Designing a Minibinder for an Acyl Carrier Protein

Our target is an acyl carrier protein from Pseudobdellovibrionaceae, one of a family of small proteins that carry growing fatty acid chains.

Target sequence: MNQYSTQVVDIVNNILHEKFEVPKDALVPTANLKEDLQLDSLDFVDMFILLEQETGKNPQNVDFMKIKNLGDIYQLVSELTVQETVN

Our binder has 79 residues and starts as: SRRMMLAHYIRYLEQLRDMYPDELAELGPEPSEKMEAFLAFMRKAKETGKITPEEMKELQKDLREYLNETVARIEKLQQ

The predicted pose of the binder on its target:
């Protein structure tokens, strides 16, 4: 069972593959964003711009220097999308 | 949109400054001076809506160079 929803994984992976040319085989939770996925500091900011466009949410009070792996991105996006649970 | 991009760039720089002020100060005055220059330019462009695609590309190029160097230097201080 996937620790993250399929929706969260698909949103993040599609952005990384389509916009940042990350191979699908490299998209694993333990992949280091800088060293394994070759994303530099501006790429990182641009990724969050695209995430906000897709989710309608922006992260608040997040220490971006502490986000190192793809799994950290999945967790952040999961927290953003879960907070909109409305009956 | 370019307005949304500017807003995110502004927010990222503000968060870097607010969360790592001692590290930035340790690097000397230039990284902080450059950061404030970026913020002033981007805030004006966001408020006026006046930035050409060419100016946006130049900003992104300059910001990339600044962030790659400055983030790496901050990370080294934390080691």
């Amino acid at each position: 069972m996937n620790q993250y929803s399929t929706q969260v994984v698909d949103i993040v992976n599609n952005i990384l593959h389509e916009k940042f040319e990350v191979p699908k085989d490299a998209l694993v939770p333990t992949a280091n964003l800088k060293e394994d996925l070759q994303l530099d500091s501006l790429d990182f900011v641009d990724m969050f711009i695209l995430l906000e466009q897709e989710t309608g949410k922006n992260p608040q009070n997040v220490d971006f220097m502490k986000i190192k792996n793809l799994g950290d991105i999945y967790q952040l996006v999961s927290e953003l999308t879960v907070q909109e649970t409305v009956n | 949109s370019r307005r949304m991009m500017l807003a995110h760039y502004i927010r990222y720089l503000e968060q870097l400054r607010d969360m790592y002020p001692d590290e930035l100060a340790e690097l000397g005055p230039e990284p902080s001076e450059k950061m404030e220059a970026f913020l002033a330019f981007m805030r004006k462009a966001k408020e006026t809506g006046k930035i050409t695609p060419e100016e946006m590309k130049e900003l992104q190029k300059d910001l990339r160079e600044y962030l790659n160097e400055t983030v790496a230097r901050i990370e080294k201080l934390q080691q």

The site on the target is largely helical. It mixes hydrophobic residues, including Leu42, Val45, Ile49, Phe64 and Met65, with acidic ones, including Asp40, Asp43, Asp46, Glu52 and Asp63. The binder meets it mainly with helices 1 and 4.

Every structure and binding effect here is a computed prediction, not an experimental finding. We compare each mutant with the working design, meaning the best so far.

1. L67P/E75P likely disfavors complex formation, and strongly. In binder helix 4, Leu67 grazes target Ser41 and Leu42, while Glu75 forms salt bridges with target Lys34 and Lys68 and rests against Met65. The mutant has no reliable pose. Proline cannot donate a backbone hydrogen bond, so the helix may be disrupted, though we cannot say which change matters more.

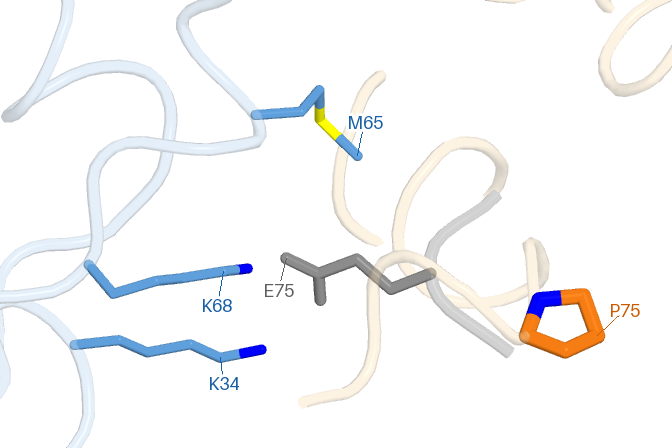
E75P, overlaid on the earlier pose near target Lys34, Met65 and Lys68, with the old side chain gray, the new one orange and target residues blue. In every panel, a dashed line is a polar contact in that particular model; the text goes by what most predictions agree on, which may be fewer bonds.

2. The L16F mutant is predicted to bind about as well as the working design. Leu16, in binder helix 1, lies against target Met65, whereas phenylalanine finds no steady partner. Other hydrophobic contacts slip too, but polar ones appear, including a salt bridge from binder Arg11 to target Glu52. Perhaps these offset each other. We keep leucine.

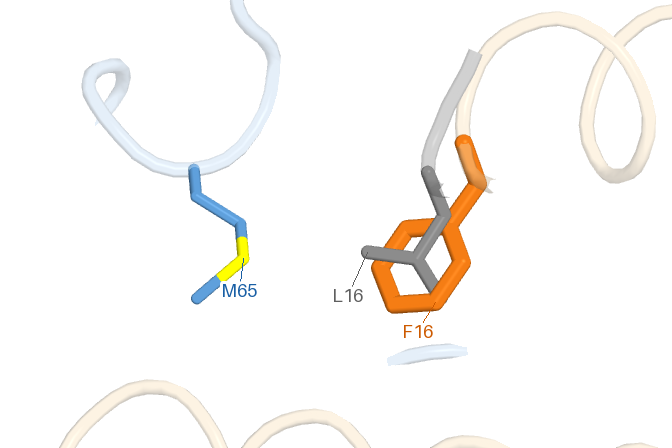
L16F beside target Met65.

3. For M19S/L67I, the prediction is weaker binding. Binder Met19, in helix 1, covers target Val62 and Asp63, and serine seems too short to reach them. Ile67 only brushes target Ser41, and binder Leu63 loses its hold on target Leu42. Either change could be responsible.

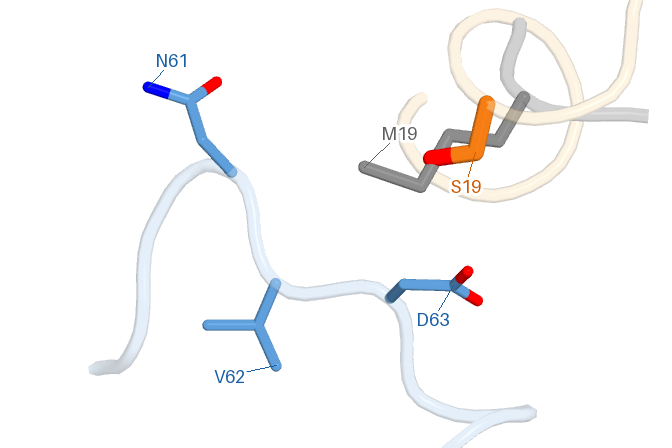
M19S with target Asn61, Val62 and Asp63.

4. After Y20E/Q60N, predicted affinity falls sharply. Tyr20, in a binder loop, hydrogen-bonds to target Asp63 and leans on Met65, while binder Gln60, in helix 4, hardly reaches target Leu42. No dependable pose emerges. Placing a negative charge near an aspartate is a plausible cause, but the changes are not tested separately.

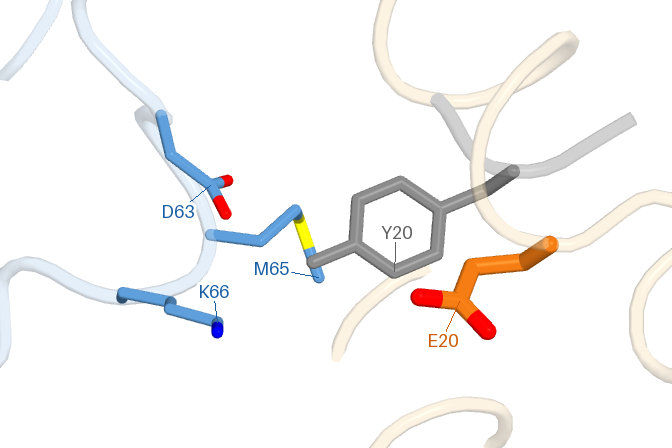
Y20E with target Asp63, Met65 and Lys66.

5. With E75D, the modelled grip neither tightens nor loosens. The shorter acid keeps the salt bridge to target Lys68 and the contact with Met65 but gives up Lys34, so that bridge appears dispensable. Glutamate stays.

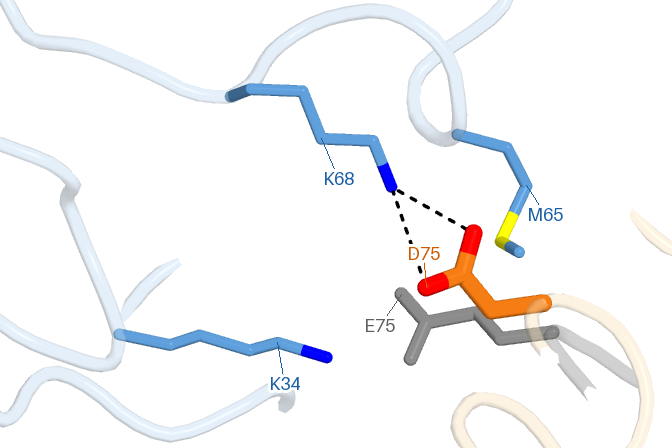
E75D with target Lys34, Met65 and Lys68.

6. If the binder acquires I74F, we expect the complex to be about as stable as before. Both side chains sit against target Met65 from helix 4, so the ring apparently fits without adding anything. We keep isoleucine.

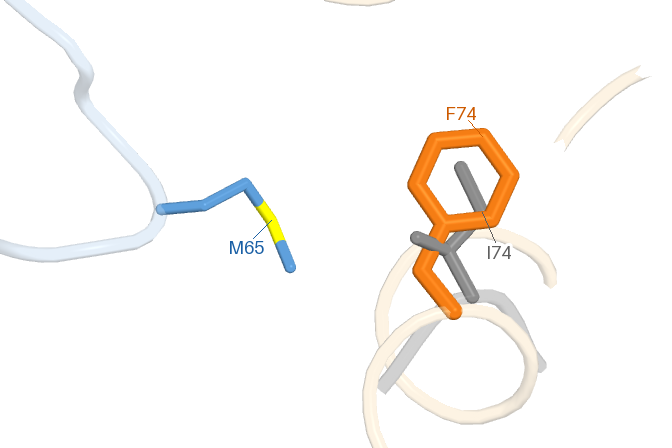
I74F beside target Met65.

7. N68V/I74E likely works heavily against complex formation. Binder Asn68, in helix 4, hydrogen-bonds to target Asp40 and the backbone of Ser41. Valine still touches Asp40, but its side chain cannot make those bonds. Meanwhile, binder Glu74 loses the contact with target Met65, a poor partner for a charge. Both losses may contribute.

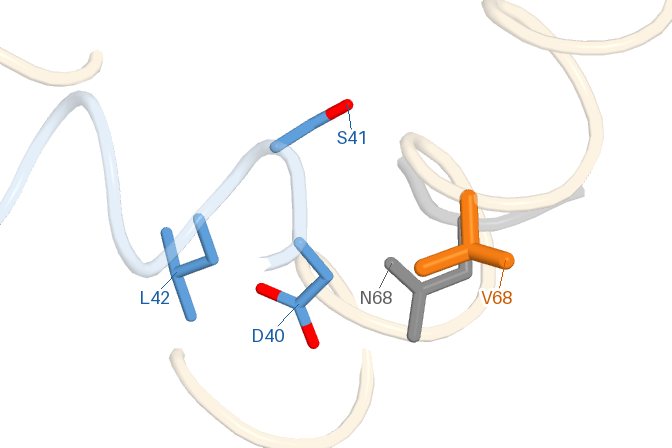
N68V with target Asp40, Ser41 and Leu42.

8. The Q60M/E75K mutant is predicted to bind worse than the working design. Binder Met60 only skims target Leu42 and Asp46. Binder Lys75 still touches target Met65, but both salt bridges are gone, and a positive charge now sits near the target's lysines. Since aspartate is tolerated here, charge reversal is the natural suspect, although Q60M may share the blame.

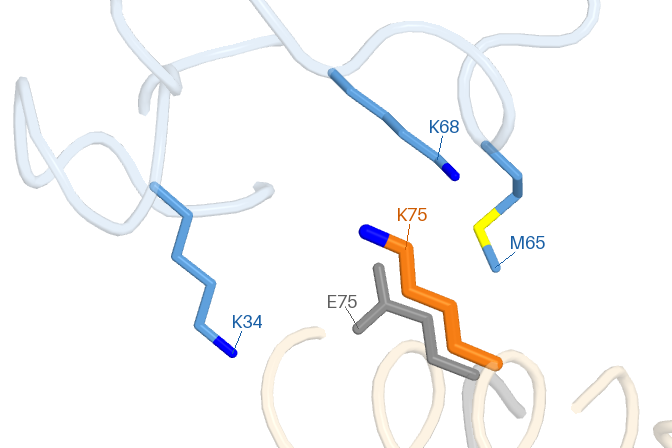
E75K with target Lys34, Met65 and Lys68.

9. For M4I/R11S, the prediction is essentially unchanged binding. In binder helix 1, Met4 lies across target Ile49, Glu52 and Gln53, while isoleucine just brushes Ile49. Serine loses binder Arg11's faint touch on target Asn58 and Pro59. These contacts seem to matter little at this stage, and we adopt neither change.

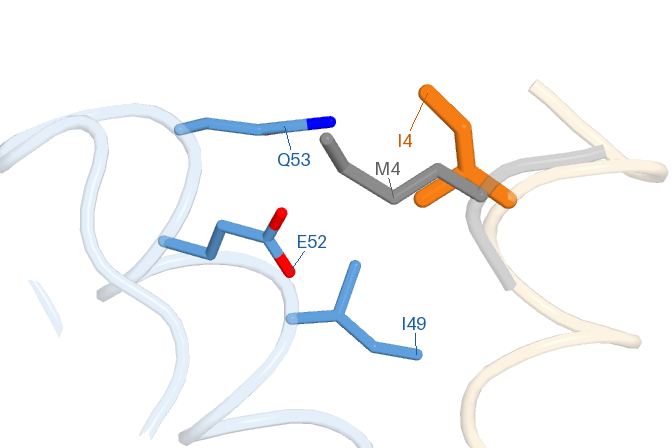
M4I with target Ile49, Glu52 and Gln53.

10. Following R11N/Y20M, predicted affinity decreases. Binder Asn11 has no steady contact, just like serine in the previous mutant, which points our suspicion toward position 20. Methionine there still meets target Met65 but loses both the packing and the hydrogen bond with Asp63.

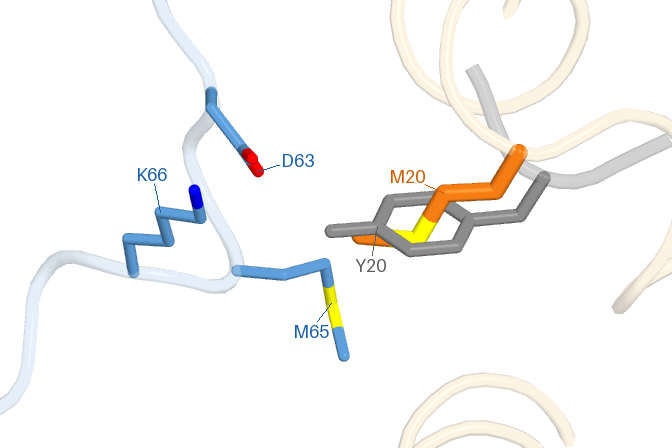
Y20M with target Asp63, Met65 and Lys66.

11. With R64Y/V71N, the modelled grip loosens greatly. In binder helix 4, Arg64 forms salt bridges with target Asp40 and Asp43 and lies along Leu42, and Val71 touches target Met65. The mutant yields no trustworthy pose. Removing a well-matched charge and making a hydrophobic contact polar could each hurt.

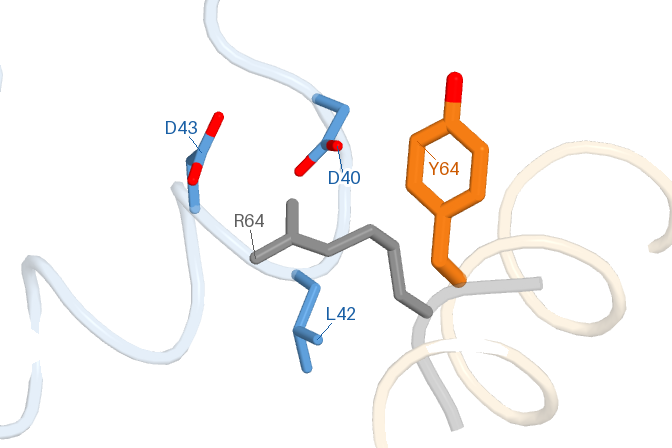
R64Y with target Asp40, Leu42 and Asp43.

12. If the binder takes on N68G, we expect a less stable complex. Here position 68 changes alone, and its hydrogen bonds to target Asp40 and Ser41 disappear. Those bonds may well be useful, consistent with the valine mutant, though glycine also tends to destabilize helices.

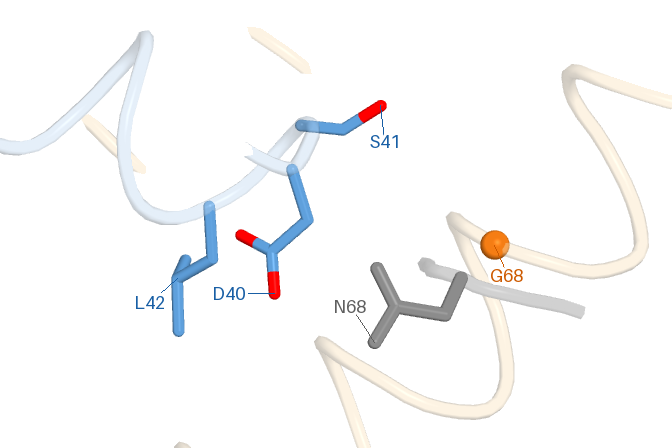
N68G with target Asp40, Ser41 and Leu42.

13. Q15L/R64N likely disfavors complex formation. In binder helix 1, Leu15 touches target Phe64 just as glutamine does. Binder Asn64 hydrogen-bonds to target Asp40 and the Leu42 backbone, but the arginine's salt bridges are lost, and binder Asn68 lets go of Asp40. Neutral hydrogen bonds seem a poor substitute for charge at this acidic patch, though R64N is not isolated.

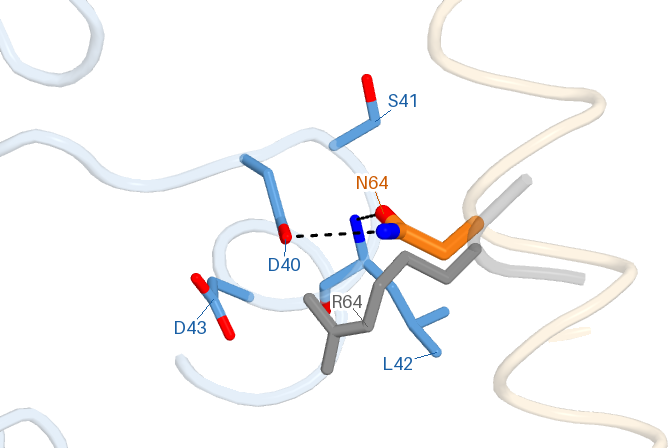
R64N with target Asp40, Ser41, Leu42 and Asp43.

14. The M19Y mutant is predicted to bind better than the working design. Tyrosine keeps methionine's contacts with target Val62 and Asp63, extends them to Asn61, and hydrogen-bonds to that residue's backbone. Binder Leu67 also settles against target Ser41. A broad ring with a polar tip appears to suit this loop, and the mutant becomes our working design.

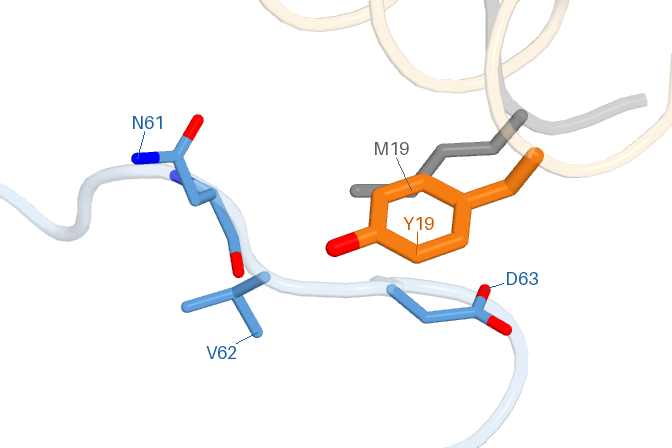
M19Y with target Asn61, Val62 and Asp63.

15. For M4L/H8Y, the prediction is stronger binding. Binder Leu4 stays on target Ile49 and Glu52 but drops Gln53. Also in helix 1, Tyr8 preserves histidine's hydrogen bond to target Glu52 and its packing on Phe48, Ile49 and Glu52, while reaching on to Pro59 and Phe64. Binder Tyr12 gains target Ser41 and Met65, although binder Tyr19 releases target Asn61 and Val62. The larger ring at position 8 is a plausible source of the gain, but we cannot separate the changes. We carry both forward.

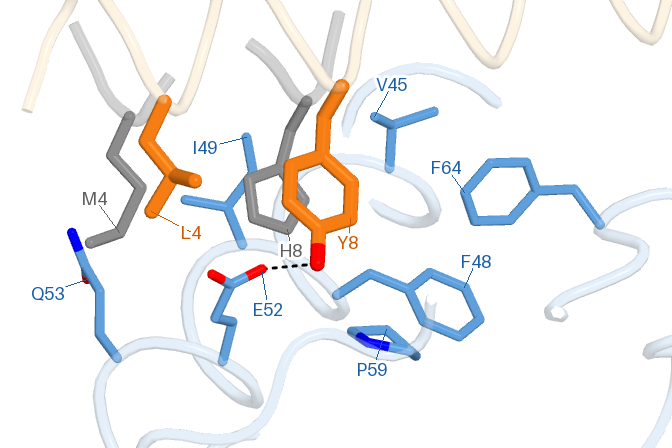
M4L/H8Y with target Val45, Phe48, Ile49, Glu52, Gln53, Pro59 and Phe64.

16. After L63A, predicted affinity drops steeply. Binder Leu63, in helix 4, rests on target Leu42, and alanine makes no steady contact. Helix 1 is affected too: binder Tyr9 loses its hydrogen bond to target Asp46 and its contact with Ile49. A few new contacts elsewhere apparently fail to compensate. Leucine may help position both helices, and we keep it.

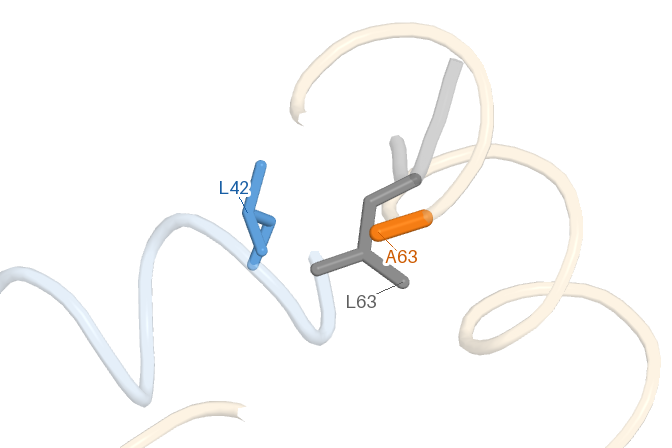
L63A beside target Leu42.

The best design overall is therefore mutant 15, carrying M4L/H8Y/M19Y. It is predicted to bind far better than the start, with a confidently modelled interface.

Final sequence: SRRLMLAYYIRYLEQLRDYYPDELAELGPEPSEKMEAFLAFMRKAKETGKITPEEMKELQKDLREYLNETVARIEKLQQ

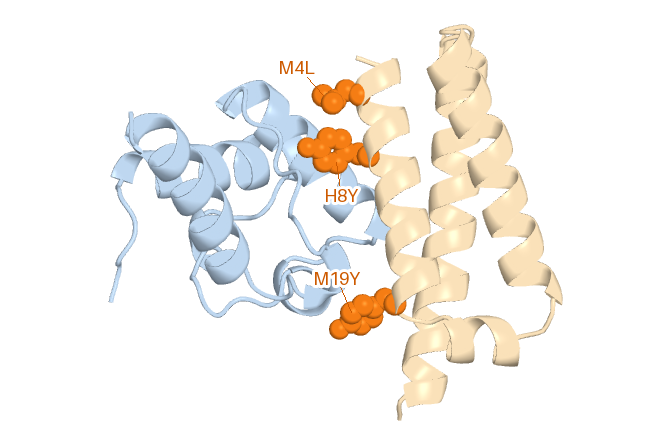
The final complex, with the target pale blue, the binder pale orange and side chains that differ from the start as orange spheres.

So what does this target want? On binder helix 1, the predictions favor tyrosines that combine packing with hydrogen bonding: Tyr8 spans target Phe48 to Phe64 and bonds to Glu52, while Tyr9 bonds to Asp46. Binder Tyr12 covers target Val45, Phe64 and Met65, though neither it nor Tyr9 is varied here. Tyrosine is also favored at binder position 19, which ends up against target Met65, and is probably worth keeping at 20.

On helix 4, the predictions favor leucine at 63 against target Leu42 and asparagine at 68 beside target Asp40. With less certainty, they favor arginine at 64 for target Asp40 and Asp43, and an acid at 75 for the target's lysines. Binder positions 4, 11, 16 and 74 allow some variation. The things to avoid appear to be helix-breaking residues, like charges facing each other, polar replacements at 71 and 74, and shortening the side chains that reach the target at 19, 63 and 68.